Side-chain changes in a nanobody modelled against the ribonuclease P protein

The target is the protein component of ribonuclease P from Actinomycetota: MKRRYRLSRSRDFDAVYRQGRSVSTRFLTLHWFPREDDPAGSPRLGLAVPRAVGNAAARNRLKRQLRETWQELAGDVPSGRDYVLVARAGIAEPADTRGHGWLVEQVADVLGKAAA

The starting binder is a nanobody of 119 residues: QLQLVESGGGLVQPGGSLRLSCEASGFTFGLGSVYWYRQAPGKQRELVAFISSDDGTYYADSVKGRFTISRDNAKNTVYLQMNSLRPEDTAIYYCAKVAEGSPGYRWYWGKGTPVTVSS

Backbone model:
Amino acid sequence: MKRRYRLSRSRDFDAVYRQGRSVSTRFLTLHWFPREDDPAGSPRLGLAVPRAVGNAAARNRLKRQLRETWQELAGDVPSGRDYVLVARAGIAEPADTRGHGWLVEQVADVLGKAAA
Amino acid sequence: QLQLVESGGGLVQPGGSLRLSCEASGFTFGLGSVYWYRQAPGKQRELVAFISSDDGTYYADSVKGRFTISRDNAKNTVYLQMNSLRPEDTAIYYCAKVAEGSPGYRWYWGKGTPVTVSS
Repeated sequence: MKRRYRLSRSRDFDAVYRQGRSVSTRFLTLHWFPREDDPAGSPRLGLAVPRAVGNAAARNRLKRQLRETWQELAGDVPSGRDYVLVARAGIAEPADTRGHGWLVEQVADVLGKAAA
Repeated sequence: QLQLVESGGGLVQPGGSLRLSCEASGFTFGLGSVYWYRQAPGKQRELVAFISSDDGTYYADSVKGRFTISRDNAKNTVYLQMNSLRPEDTAIYYCAKVAEGSPGYRWYWGKGTPVTVSS
């Protein structure tokens, strides 16, 4: 994922967490907050994969899978917002065993819930 | 390739009801999550409702209590029952689904079915 589409500064994560809205599904939580500095700007994504999800290798693999999935779906993600996608415990096993399509459905569902 | 076909739109008076259908077909097919969006003239497309692959249902606040989404997997069809319709529900209604294309996953959209709520 290109660097301009990544949310990387601690202060930007904090703004999204503290001031943003959120929704949850069984395996994911999505937070978002408007980019007041760039209301027409491309959406930015931060990932949080807590230690409860698995060991470092499992977490890094899941981060790569989630970035790839987000990029596939990004065309319909609203602009002018920062997003933080938080993995919940229990996601790693089905992400590995049910394949990429299952993970795409999980991300699409939480995005759909956020737009509802 | 997956194809989505909406039907059931039309002209209806305020307070009336319509039932929209979204029928899916393709060479390789499974009914995961299916979404209903709408777009009024001059406005951005907005989510109305979706039914997840585990049959969870979700609704936009503007339609909660009036619209019901459901699925009949035997017919590869998702329905949107729209009750207590209001003029602000006037839009083209689209069903949408994420599925594997070539290459990668992408959104598939129907052509839309127009709904007009007017006296």

The site is largely helical. One target stretch supplies Glu72, Leu73 and Asp76. Another, from His100 to the terminal Ala116, mixes charged residues (Glu105, Asp109, Lys113) with small or nonpolar ones (Gly101, Val104, Ala108, Gly112, Ala115). Numbering runs sequentially along each chain and follows no antibody scheme.

All structures and outcomes here are computed, not measured. Each trial is compared with the parent, the best design so far, and its changes are dropped unless stated otherwise.

The first trial combines G32I and S33G in CDR1. Binder Gly32 grazes target Glu105, while Ser33 hydrogen-bonds to target Asp109 and, through its backbone, to Glu105. The result is a large predicted loss, with no reliable binding pose. Crowding by isoleucine or removal of the serine hydroxyl could be responsible.

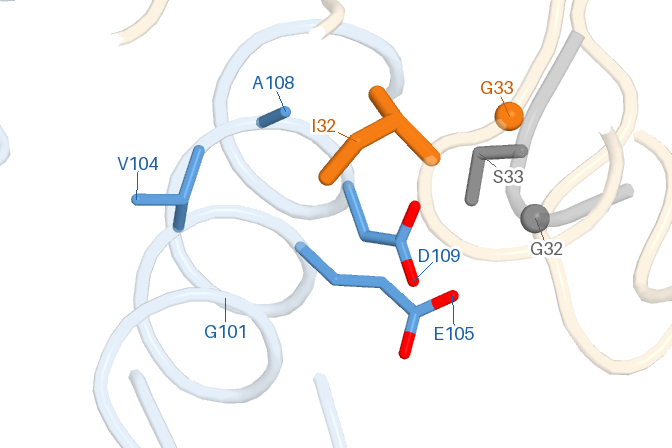
G32I and S33G near target Glu105 and Asp109, with old side chains gray, new ones orange and target residues blue. These views use one predicted model apiece and draw its polar contacts as dashes; the text follows the consensus of the predictions, so the two can differ.

F50S and Y105T replace two binder aromatics. Phe50 in CDR2 lies against target Asp109 and Lys113; Tyr105 in CDR3 covers target Glu72, His100, Gly101 and Val104 and makes a backbone hydrogen bond to Glu72. A large predicted loss follows, and the model cannot place the binder with confidence. Small polar side chains probably cover too little of these surfaces.

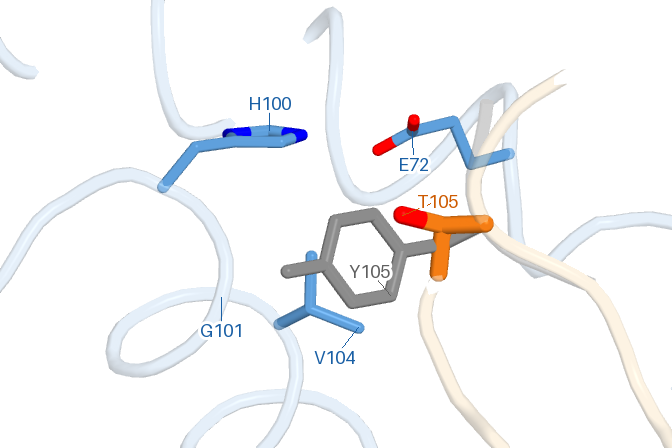
Y105T on the parent's pose, beside target Glu72, His100 and Val104.

S33T and Y105W add a methyl to the serine facing target Asp109 and enlarge the ring over target Val104. The predicted loss is again large, and no dependable pose emerges. One or both positions may have little room to spare.

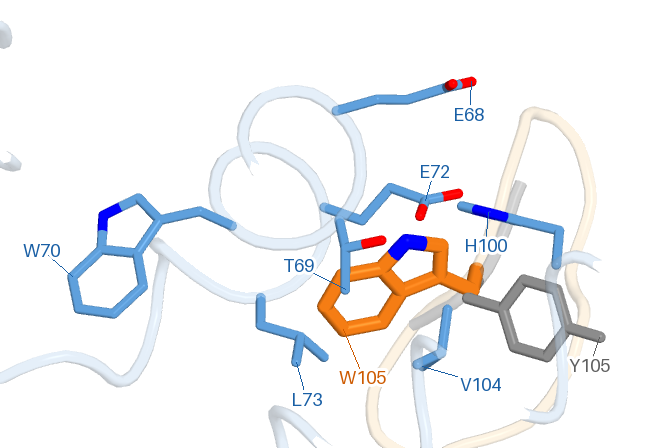
Y105W on the parent's pose, near target Glu72, Leu73 and His100.

In CDR2, S52F alters a serine that skims target Asp109, and Y58Q a tyrosine resting on target Lys113. Together they bring a large predicted loss and an uncertain pose. Glutamine may offer the lysine's hydrocarbon chain less surface than a ring does, or the new phenylalanine may intrude.

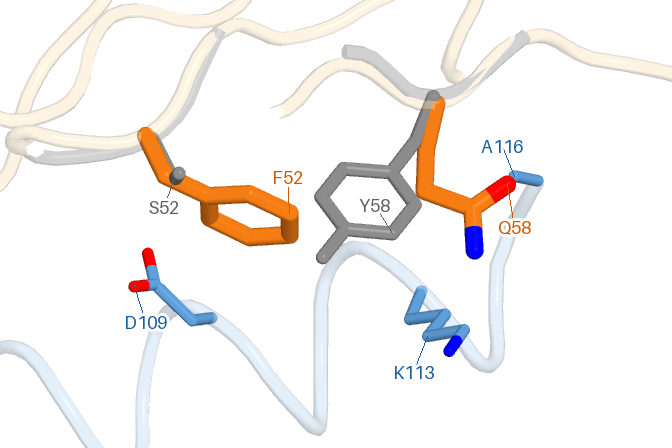
S52F and Y58Q on the parent's pose, with target Asp109 and Lys113.

D55G in CDR2 and P103R in CDR3 change residues with no steady hold on the target. They yield a predicted gain, and both pass into the new parent. Neither new residue makes a lasting contact, so contacts do not explain the result. A more positive binder may suit this site's acidic residues, or the loops may settle differently.

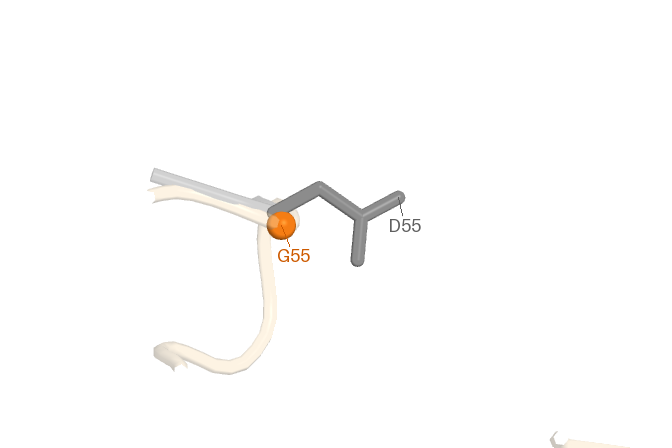
D55G, with no target residue close enough to draw.

Y35N shortens a CDR1 tyrosine that lies against target Ala108 and hydrogen-bonds to its backbone and to Asp109. This change alone causes a large predicted loss, leaving no trustworthy pose. Asparagine can form hydrogen bonds, but probably cannot reach the same partners.

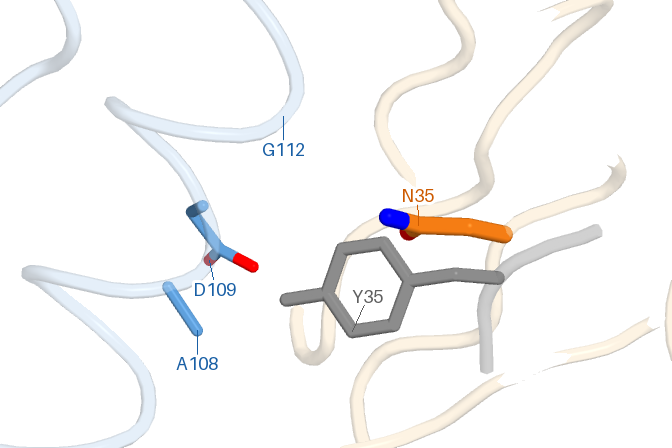
Y35N beside target Ala108, Asp109 and Gly112.

Y58K puts lysine in place of the binder ring on target Lys113. The pose becomes uncertain, with a large predicted loss. Losing the ring and bringing two positive charges together are both plausible causes.

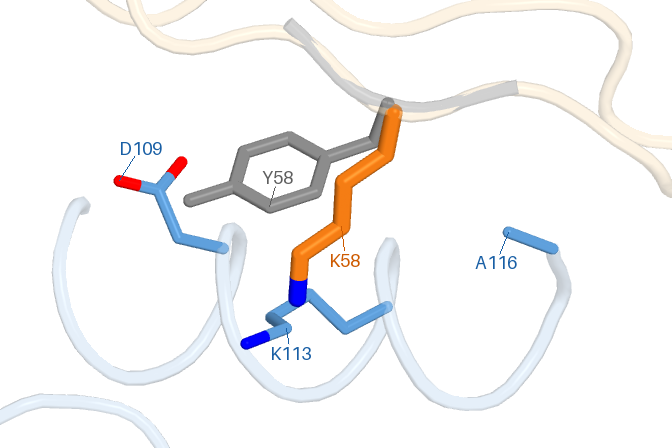
Y58K on the parent's pose, near target Lys113.

V98I and Y105W enlarge two CDR3 residues. Binder Val98 touches target Leu73 and Val104, and Tyr105 in this parent adds a hydrogen bond to the backbone of target Gly101 to its earlier contacts. The pair gives a large predicted loss without a convincing pose. Both trials containing Y105W fare alike, which casts suspicion on tryptophan without isolating it.

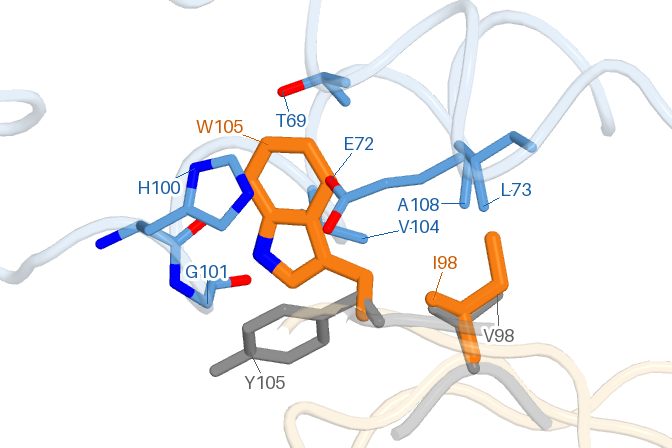
V98I and Y105W on the parent's pose, with target Glu72, Leu73 and Val104.

W107V replaces the CDR3 tryptophan that spans target Asp76 and Ala108. The predicted loss is large, and the binder's placement is unresolved. Valine is probably too short to bridge the two helical stretches.

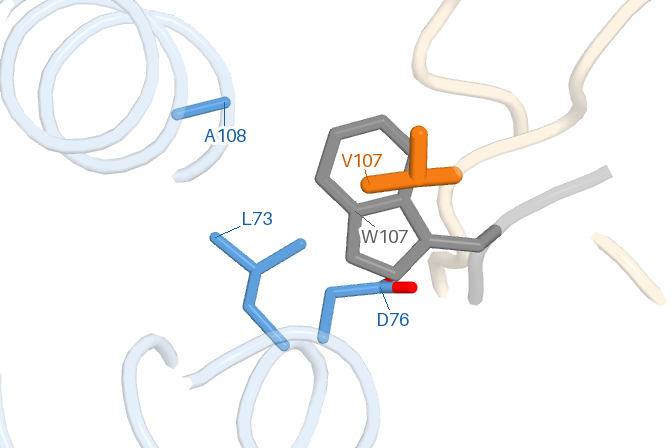
W107V near target Leu73, Asp76 and Ala108.

G104E gives a side chain to a CDR3 glycine that brushes target Glu72. The outcome is a predicted loss. The new glutamate presses against Glu72, so repulsion between like charges may outweigh the added contact; the loop may also need glycine's flexibility.

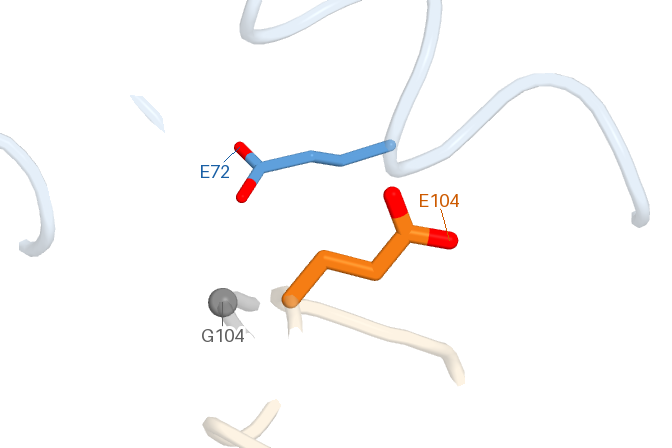
G104E beside target Glu72.

S33T and Y105I introduce branched side chains at the serine bonded to target Asp109 and the tyrosine covering target His100 and Val104. A large predicted loss results, with no reliable pose. Isoleucine may be a poor substitute for a flat ring, although the threonine could also contribute.

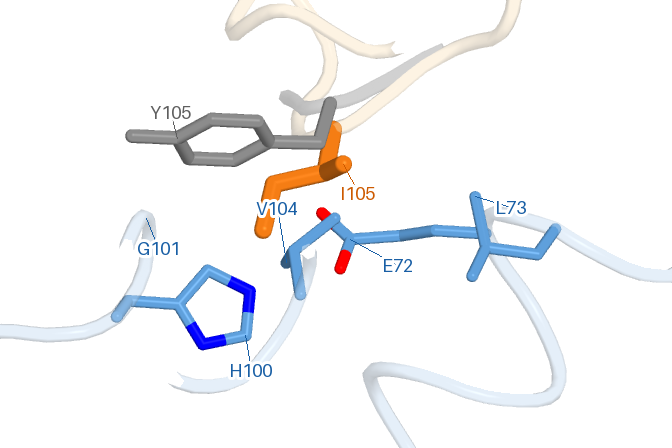
Y105I on the parent's pose, with target Glu72, His100 and Val104.

Y59M replaces a CDR2 tyrosine that only just reaches target Ala116. The prediction is essentially unchanged, and the parent stays. Methionine makes no steady contact, suggesting that this ring, unlike its neighbour Tyr58, adds little to the interface.

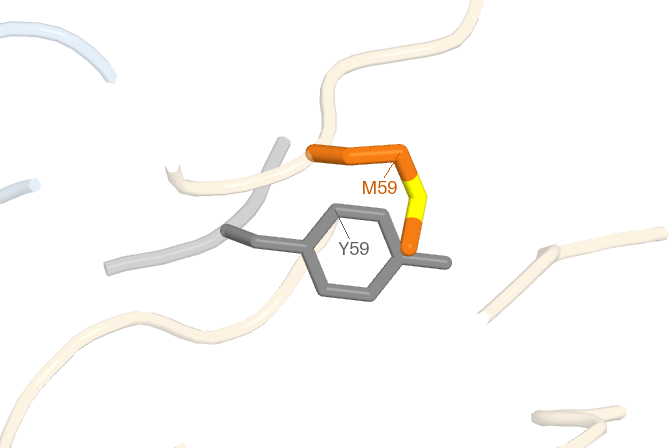
Y59M, with no target residue in range.

V34M lengthens a CDR1 residue that has no regular target contact. It produces a large predicted gain and is carried forward. Met34 also stays off the target, but contacts shift elsewhere. Binder Leu47 gains a backbone-to-backbone hydrogen bond with target Ala115, and binder Ser33 settles against target Glu105 while losing its bond to Asp109. Binder Tyr105 loses its bond to target Gly101. Methionine may act through the nanobody's internal packing, adjusting how the binding face sits.

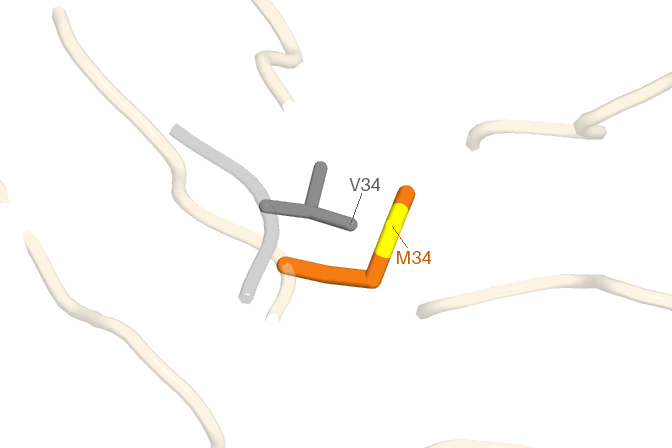
V34M, with no target residue near enough to show.

Y58G and Y105S remove the binder rings lying on target Lys113 and on the patch around target Val104. The model returns a large predicted loss and no secure pose. Lost packing is the likely cause, though the two changes cannot be separated.

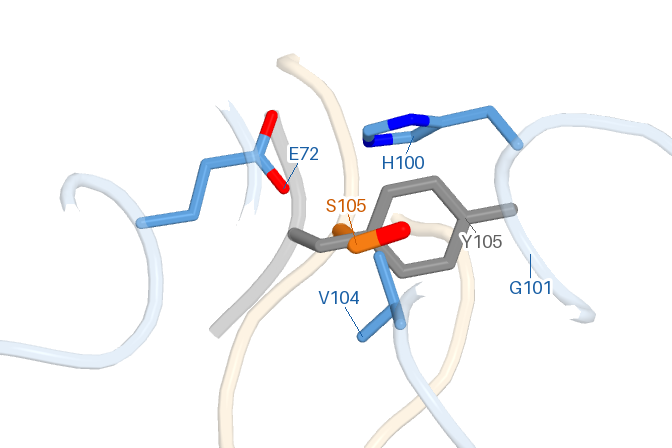
Y105S with target Glu72, His100, Gly101 and Val104.

Y35K replaces the tyrosine contacting target Ala108 and Asp109, while Y105F removes the hydroxyl from the ring over target Val104. The combination is a large predicted loss, even though binder Lys35 forms a salt bridge with Asp109. Binder Phe105 keeps the packing but lacks the backbone bond to target Glu72. Elsewhere, binder Ser33, Val98 and Trp107 gain contacts, while Arg45 loses its salt bridge with target Asp76 and Leu47 lets go of target Ala115. The new charge pair apparently cannot make up for what is lost.

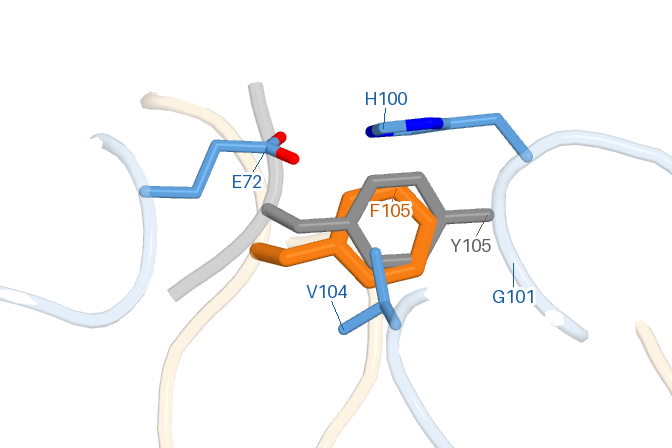
Y105F with target Glu72, His100, Gly101 and Val104.

Y35F removes the hydroxyl from the tyrosine bonded to target Asp109, and F50V shrinks the residue lying across Asp109 and Lys113. This trial ends in a predicted loss. Binder Phe35 touches target Asp109 and Gly112 without the hydrogen bond, and Val50 retains only Lys113. Binder Tyr37 picks up target Gly112 and Ala115, but binder Ser33, Arg45 and Leu47 shed contacts. The missing bond and the reduced cover of Asp109 may both matter.

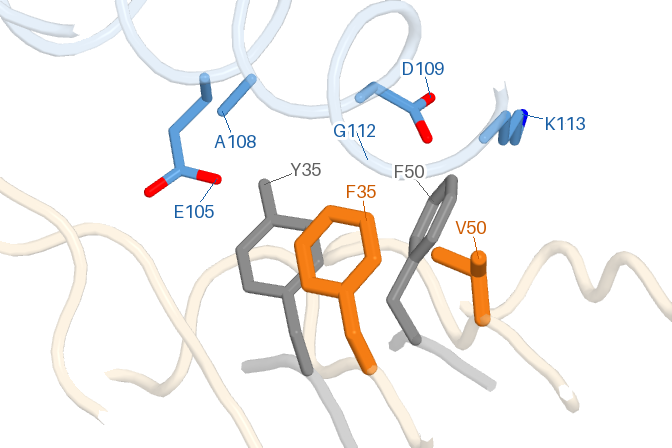
Y35F and F50V near target Asp109, Gly112 and Lys113.

G32K and Y58R add positive charges at the glycine near target Glu105 and the tyrosine on target Lys113. The predicted loss is large and the pose indeterminate. If positive charge helps against this site, its position seems to matter.

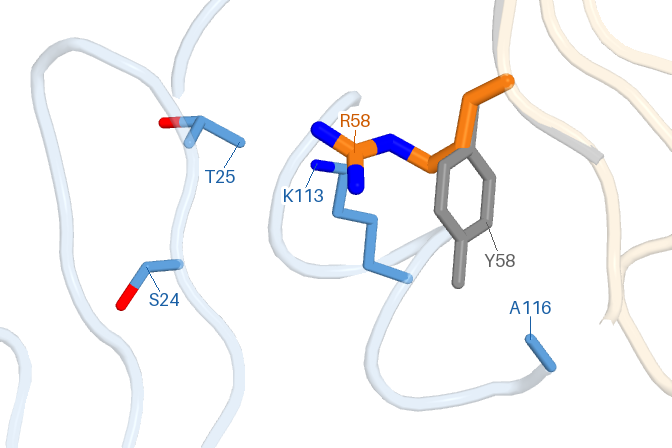
Y58R on the parent's pose, near target Lys113 and Ala116.

Y58R alone replaces the same ring on target Lys113, leaving binder Gly32 intact. It suffices for a large predicted loss, again with no dependable pose. Repulsion may contribute, but the missing aromatic surface is common to every variant at this position.

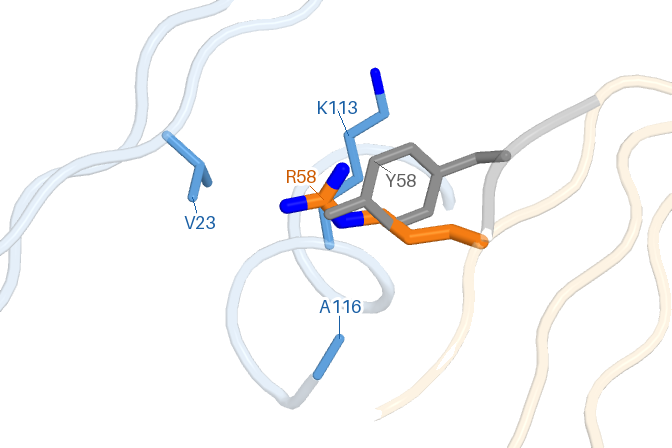
Y58R with target Val23, Lys113 and Ala116.

The best design carries V34M, D55G and P103R, and shows a large predicted gain over the start with a confidently modelled interface: QLQLVESGGGLVQPGGSLRLSCEASGFTFGLGSMYWYRQAPGKQRELVAFISSDGGTYYADSVKGRFTISRDNAKNTVYLQMNSLRPEDTAIYYCAKVAEGSRGYRWYWGKGTPVTVSS

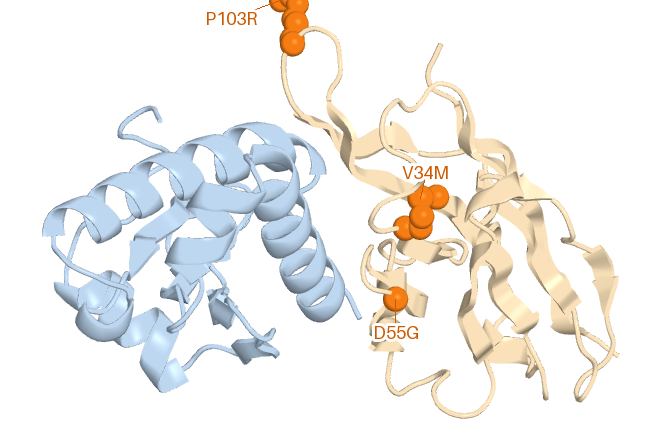
The final complex, with the target pale blue, the binder pale orange and side chains that differ from the start as orange spheres.

Against this target, the predictions favor aromatic side chains laid across the helices. Single changes support binder Tyr35, which lies on target Ala108 and hydrogen-bonds to Asp109; Tyr58, on target Lys113; and Trp107, across target Leu73, Asp76 and Ala108. Paired changes suggest, less firmly, keeping binder Tyr105 over target His100 and Val104, Phe50 over target Asp109 and Lys113, and the compact Ser33 and Val98 beside target Glu105. Untested framework residues complete the modelled interface: binder Arg45 and Trp109 bond to target Asp76, while the nonpolar Leu47 and Ala60 meet the target's C-terminal end.

The predictions disfavor shrinking the contact rings, placing a positive side chain against target Lys113, or placing a negative one against target Glu72. They favor an intact contact face, supported by methionine at binder position 34 and by Gly55 and Arg103 taken together.